Scientist: The target is a DUF2829 domain-containing protein from Enterobacteriaceae.

Target sequence: MNVSLVDILDKLQPGRRVPARRSAWHLPYIVFLERRGNDLIALNPVTEDSVTLSPESLLATDWEYC

Starting minibinder: MTKEEYREIFLNKIGLPEKASDLLAEAVMLAIKGKGIDKMIEKLKEIEKIFKEENIEVPSSKTFRERLGKKGYLKVTAGSSRYIYFVYNELQ

A model of the two together, with the target as the first chain:
């Protein structure tokens, strides 16, 4: 089910990693989203390196939970 | 890129409303730093409200890519794509 990024961010619980992707991404692409206090951490699920979402992805409505 | 450079591109090259351009530039800077999630959520919600009130569609990814150029867009994309493939296959 497609949702906006804001919908995902509103539901993030501290300390819980949420796997998510956009429908527009190639099938293997996901990120982990995590709230740490007042911080948003987006991570590569394999390396745990930080990733930065593009400006378009901040406005996108084709996000889905994985 | 700086916040002001993002704002100028959103406003003058992509053509978003002035307030939405400022809010999106602020949200981009927060996303780059990974800080202020509550503030970022508020800004994104306000942008969505402006787009609905003014009947504006979100510009395409092609438009953002062309107007931002390699430096403004590639940094985000390059950081996100290299290692995701293996995890998605294993999660399915």
């Amino acid at each position: 089910m497609n949702v906006s990024l804001v919908d995902i961010l509103d539901k993030l619980q501290p300390g819980r990693r949420v796997p998510a992707r956009r429908s527009a991404w190639h099938l293997p692409y996901i990120v982990f989203l995590e709230r740490r206090g007042n911080d948003l951490i987006a991570l590569n699920p394999v390396t745990e390196d930080s990733v930065t979402l593009s400006p378009e992805s901040l406005l996108a409505t084709d996000w889905e939970y994985c | 890129m700086t916040k002001e450079e993002y704002r100028e591109i959103f406003l003058n090259k992509i053509g978003l409303p002035e307030k939405a351009s400022d809010l999106l530039a602020e949200a981009v800077m927060l996303a780059i730093k990974g800080k202020g999630i509550d503030k970022m959520i508020e800004k994104l919600k306000e942008i969505e409200k402006i787009f609905k009130e003014e009947n504006i569609e979100v510009p395409s990814s092609k438009t953002f890519r062309e107007r931002l150029g390699k430096k403004g867009y590639l940094k985000v994309t390059a950081g996100s794509s290299r290692y995701i493939y293996f995890v998605y296959n294993e999660l399915q």

Colleague: All structures and binding effects here are computed predictions, not laboratory measurements.

Scientist: What happens with binder mutations L44->F in helix 3 and S80->F in a loop?

Colleague: Predicted binding is reduced, so the starting design remains the incumbent. Binder L44 rests against target V6 and L58, while binder S80 has no steady partner. The candidate cannot be placed reliably. Phenylalanine may be too bulky at 44, but its effect is not isolated.

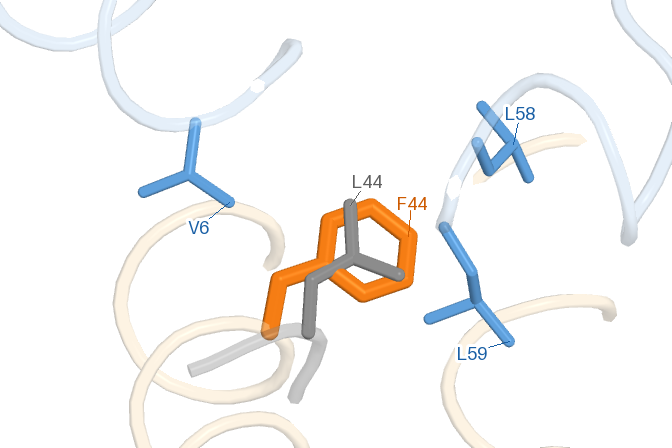
L44->F beside target V6, L58 and L59, with the old side chain gray, the new one orange and target residues blue. Throughout, dashed lines are the polar contacts of just the one model drawn; only those that persist from model to model count as bonds in the text.

Scientist: How about loop mutations G34->D and K35->R, with E48->W in helix 3?

Colleague: This is expected to be a weaker binder. Binder G34 makes a backbone hydrogen bond with target L40, while the other two positions only graze the target. No dependable arrangement emerges afterward. The loop may need glycine's backbone freedom to make that bond.

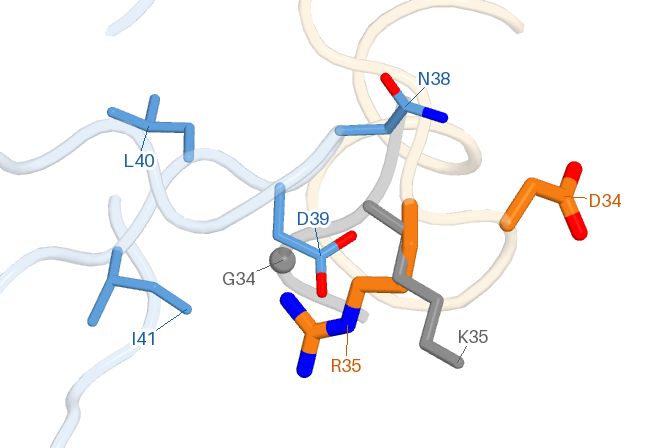
K35->R and G34->D near target N38, D39, L40 and I41.

Scientist: And G36->N in that loop, with F51->L in helix 3?

Colleague: Predicted binding is improved, making this the incumbent. Binder N36 keeps the backbone bond to target N38 and adds a hydrogen bond to it, as an amide side chain readily can. Position 51 lets go of target L59, while binder L74 gains target T52. Neither mutation can be credited alone.

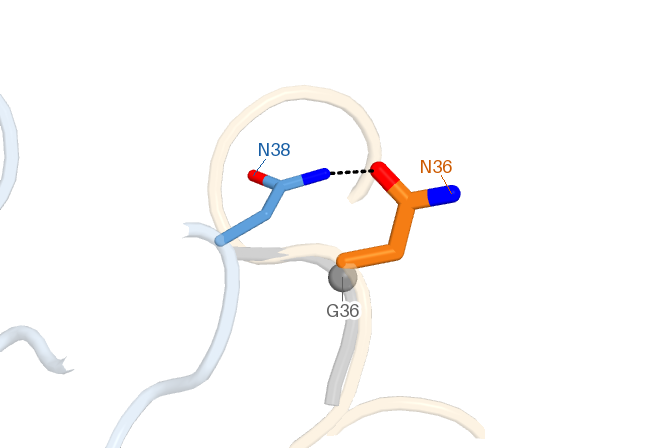
G36->N beside target N38.

Scientist: What about I32->Q in helix 2 and D38->Q in helix 3?

Colleague: The pair is inferior by the score and is dropped. Binder Q32 sits more firmly against target T52, but position 38 trades its salt bridge with target R35 and its hydrogen bond to target N38 for a glancing contact. Losing the charge pairing plausibly outweighs the gain.

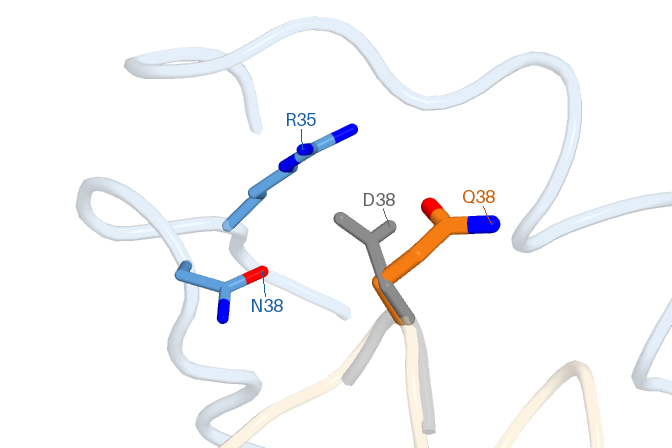
D38->Q near target R35 and N38.

Scientist: Suppose the binder takes A31->F in helix 2, N36->S in the loop and I37->L in helix 3.

Colleague: That is predicted to destabilize the complex greatly. In the incumbent, A31 touches target L58, N36 bonds to target N38, and I37 nestles among target L9, R35, N38, D39 and L40. The candidate has no trustworthy placement. A large ring and altered branching may spoil a close fit.

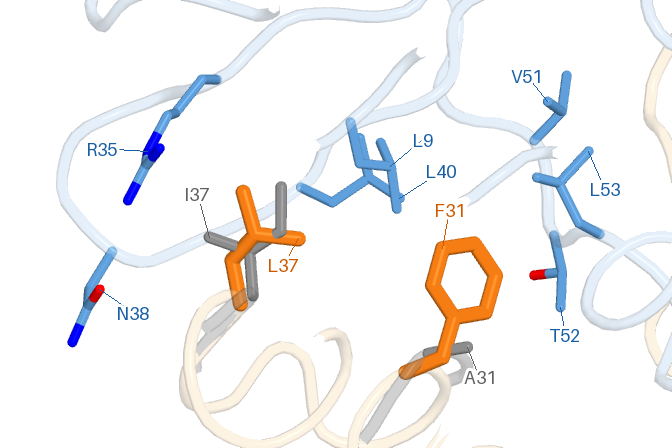
I37->L and A31->F amid target residues including L9, R35, N38 and L40.

Scientist: What comes of reverting with N36->G, alongside I84->R in helix 6 and F86->D in the following loop?

Colleague: This candidate is superior by the score and becomes the incumbent. Binder F86 had no steady partner, whereas D86 hydrogen-bonds to the backbone of target S54, a job suited to a carboxylate. Position 84 stays unengaged, and G36 keeps only the backbone bond to target N38. The binder shifts, bringing its V76 onto target P55 in place of its L68, and its Y85 onto target Y29.

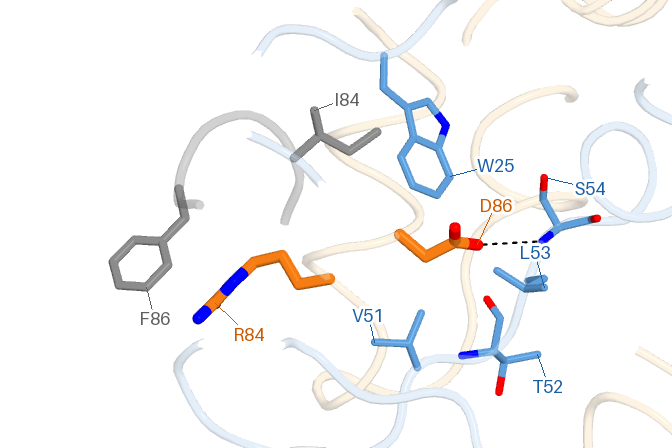
F86->D and I84->R near target W25 and V51 through S54, with the old binder overlaid on the new pose.

Scientist: How does G36->N fare now, paired with S81->I in helix 6?

Colleague: Predicted binding is reduced, so neither is kept. Binder N36 regains its extra bond to target N38, and the previously free position 81 meets target I30 and P45. But the binder moves, separating its V76 from target P55 and its N89 from target Y29. Local gains can apparently carry costs elsewhere.

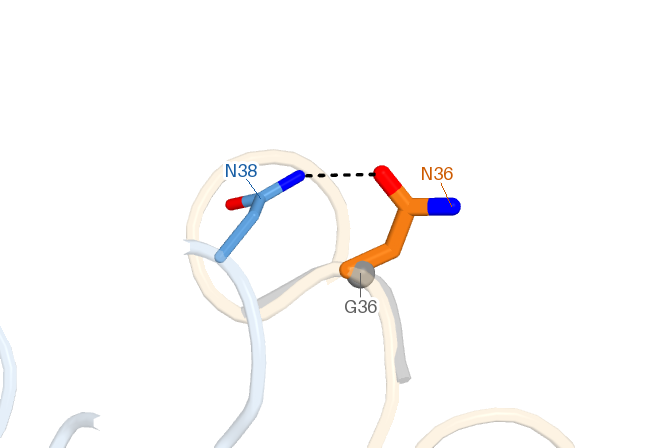
G36->N next to target N38.

Scientist: And S81->I with its helix 6 neighbor, R82->D?

Colleague: That candidate is far inferior by the score. Binder R82 only brushed target S50, and neither new side chain finds a steady partner. The binder repositions, losing its V76 contact with target P55 and its Y85 and N89 contacts with target Y29, which may explain the drop.

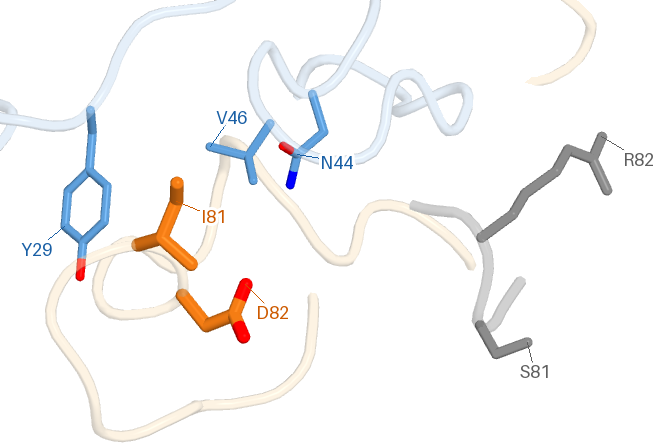
R82->D and S81->I with target Y29, N44 and V46, the old binder superimposed on the new pose.

Scientist: What if S81->I comes with the loop mutation G79->N?

Colleague: A much weaker binder is expected. Both positions were unengaged; now N79 grazes target Y29 and I81 lies against target V51. Yet binder V76, Y85 and N89 lose the same contacts again. Isoleucine at 81 is a recurring suspect, though it never appears alone.

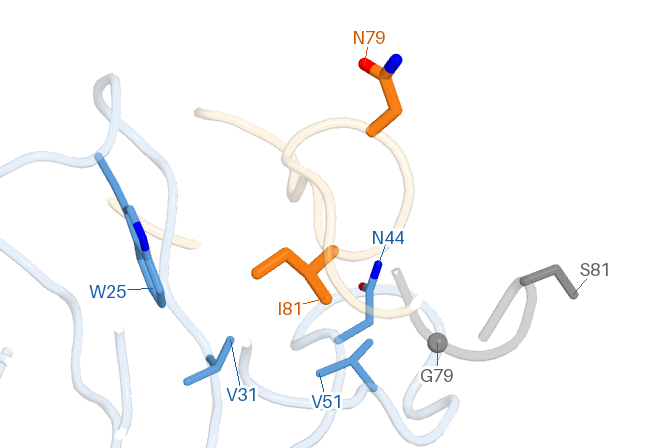
S81->I and G79->N with target W25, V31, N44 and V51, the old binder laid over the new pose.

Scientist: What do L24->Y in helix 2 and I47->W in helix 3 do?

Colleague: They sharply reduce predicted binding. Both original side chains lean on target L59, and the candidate finds no convincing docking position. The space around that leucine probably suits aliphatic groups better than large aromatics.

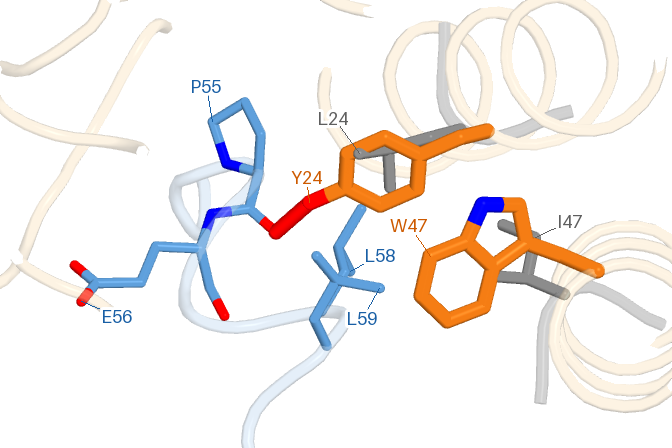
L24->Y and I47->W near target P55, E56, L58 and L59.

Scientist: Consider V76->L and T77->N in helix 5, plus Y83->T in helix 6.

Colleague: These are predicted to destabilize the complex substantially. Position 76 moves from target P55 to L40 and L53, position 77 from target S54 to I41, and position 83 from target V51 and T52 to S50 and V51. The shift also breaks binder G34's backbone bond with target L40 and pulls binder A31 off target L58. The new contacts seem poor compensation.

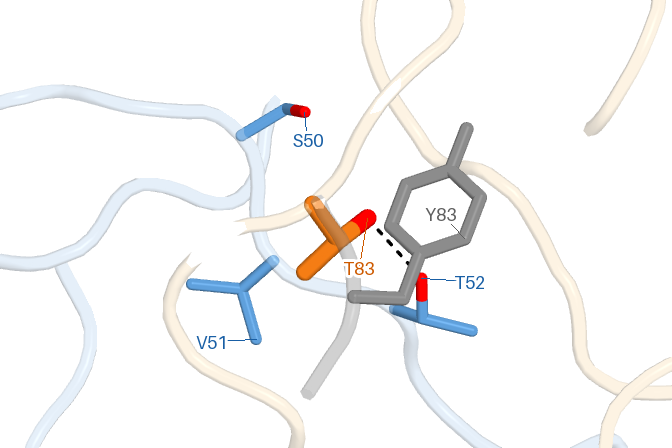
Y83->T beside target S50, V51 and T52.

Scientist: How about Y83->K and Y85->K, both in helix 6?

Colleague: The result is inferior by the score. Binder Y83 covered target V51 and T52, while Y85 lay across target Y29, I30 and V31 and bonded to the backbone there. Neither lysine holds a contact, suggesting that flexible, charged chains substitute poorly for rings on this largely nonpolar surface.

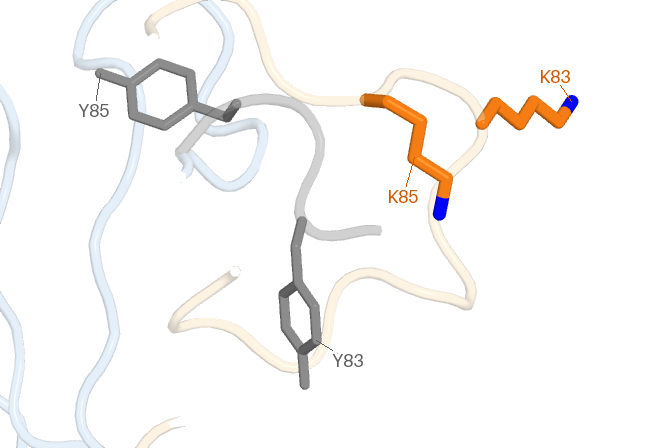
Y85->K and Y83->K, with the old binder overlaid on the new pose and no target residue close enough to draw.

Scientist: And M40->V and I41->R in helix 3, with F64->Q in helix 4?

Colleague: Predicted binding is greatly reduced. The shorter valine loses methionine's contact with target L40. Binder R41 gains a salt bridge to target D10, but gives up target V6 and approaches the like charge of target R35. Position 64 still touches target E56. Lost packing and repulsion may outweigh the new bridge.

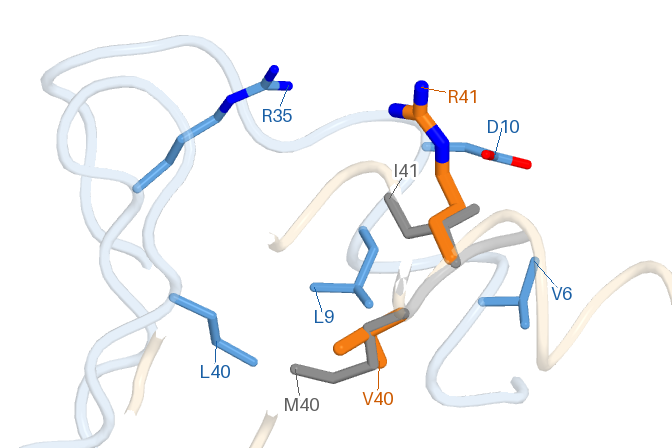
I41->R and M40->V among target V6, L9, D10, R35 and L40.

Scientist: What about Y88->F and N89->V in the binder's tail loop?

Colleague: This is expected to be a weaker binder, and the incumbent stands. Position 88 is unengaged either way. Binder N89 rested on target W25 and Y29, whereas V89 merely skims target V51. That loss may matter, as may the shift that takes binder V76 off target P55.

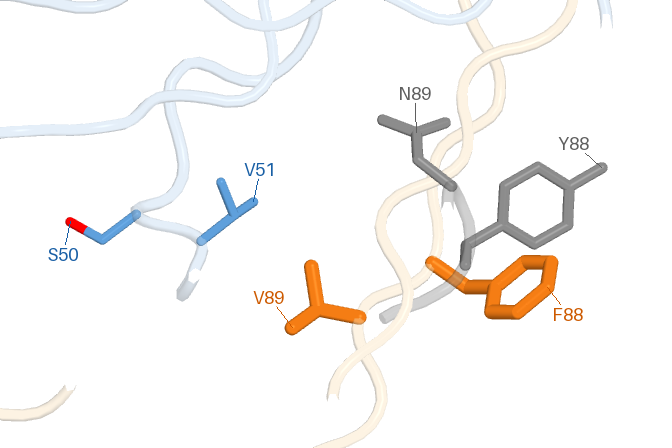
N89->V and Y88->F near target S50 and V51, with the old binder superimposed on the new pose.

Scientist: What follows from I37->N in helix 3 and the loop reversion D86->F?

Colleague: By the score, it is far inferior. Binder I37 fitted against target R35 and N38 through L40, but asparagine makes only faint contact, and the neighboring backbone bonds rearrange. Position 86 exchanges its bond to target S54 for contact with target Y29. Either mutation could be responsible.

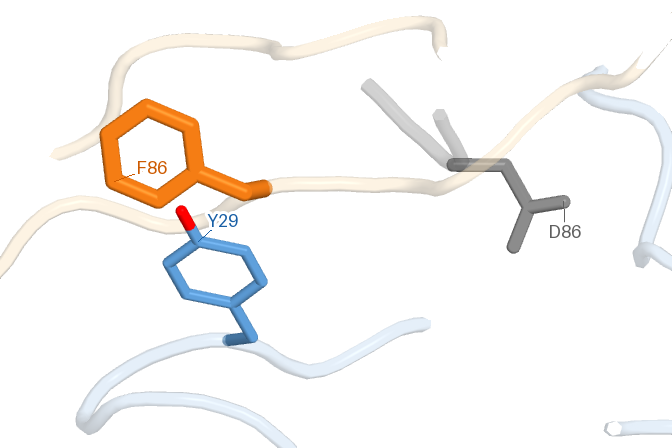
D86->F beside target Y29, with the old binder laid over the new pose.

Scientist: And T77->I in helix 5 with R82->D in helix 6?

Colleague: The pair is predicted to stabilize the complex and gives a new incumbent. Position 77 leaves target S54 and just brushes target E56. Where arginine hardly engaged, binder D82 sits against target W25, L53 and S54, pairs backbones with target T52, and hydrogen-bonds to target S54 and S57. Binder S81 also bonds to target T52, though binder N89 loses target Y29. A short carboxylate suits serine hydroxyls, but R82->D found no such site alongside S81->I, so its value appears to depend on context.

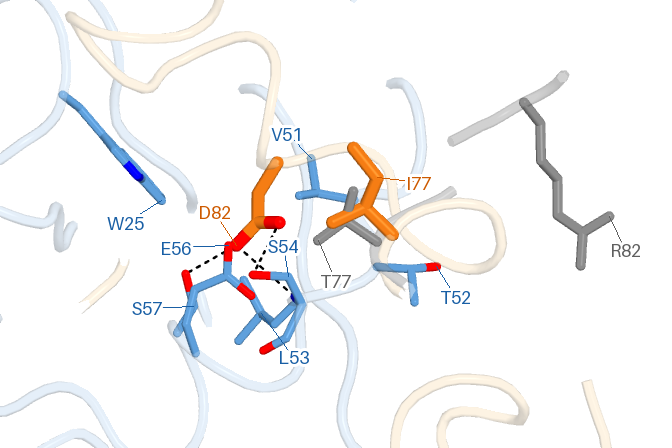
R82->D and T77->I near target W25, T52, S54 and S57, with the old binder overlaid on the new pose.

Scientist: Which design is best overall?

Colleague: This incumbent, which is far superior to the start by the score and has a confidently predicted interface. It carries F51->L, T77->I, R82->D, I84->R and F86->D.

Final sequence: MTKEEYREIFLNKIGLPEKASDLLAEAVMLAIKGKGIDKMIEKLKEIEKILKEENIEVPSSKTFRERLGKKGYLKVIAGSSDYRYDVYNELQ

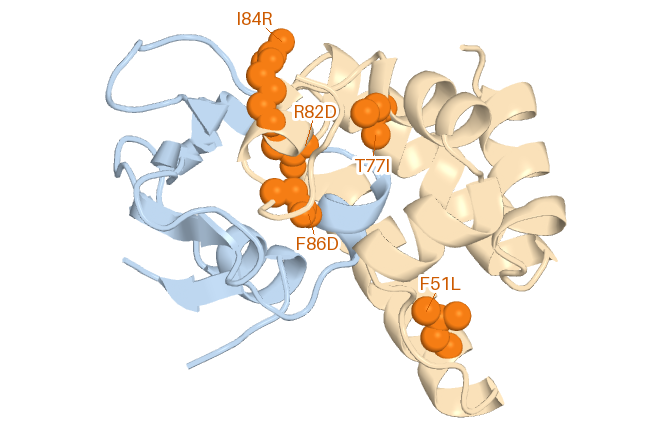
The final complex, with the target pale blue, the binder pale orange and side chains that differ from the start as orange spheres.

Scientist: So what does this target want from a binder?

Colleague: The predictions favor closely fitted nonpolar side chains: binder L24 and I47 on target L59, binder A31 and L44 on target L58, and binder F10, V28, F64 and V76 around target P55. Binder I37 and M40 cover target L40, and binder I41 meets target V6 and L9.

Around that packing, they favor binder G34 and G36 pairing with the target's backbone, and salt bridges from binder D38 to target R35 and binder K45 to target D10. Small polar residues at binder 81 and 82 suit the target stretch from T52 to S57, and an aromatic at 85 suits target W25 and Y29.

They disfavor bulky rings at binder 24, 31, 44 and 47, polar replacements at 37 and 41, a neutral residue at 38, isoleucine at 81, and lysines at 83 and 85. Because the mutations come in groups, each of these single-position preferences remains an inference.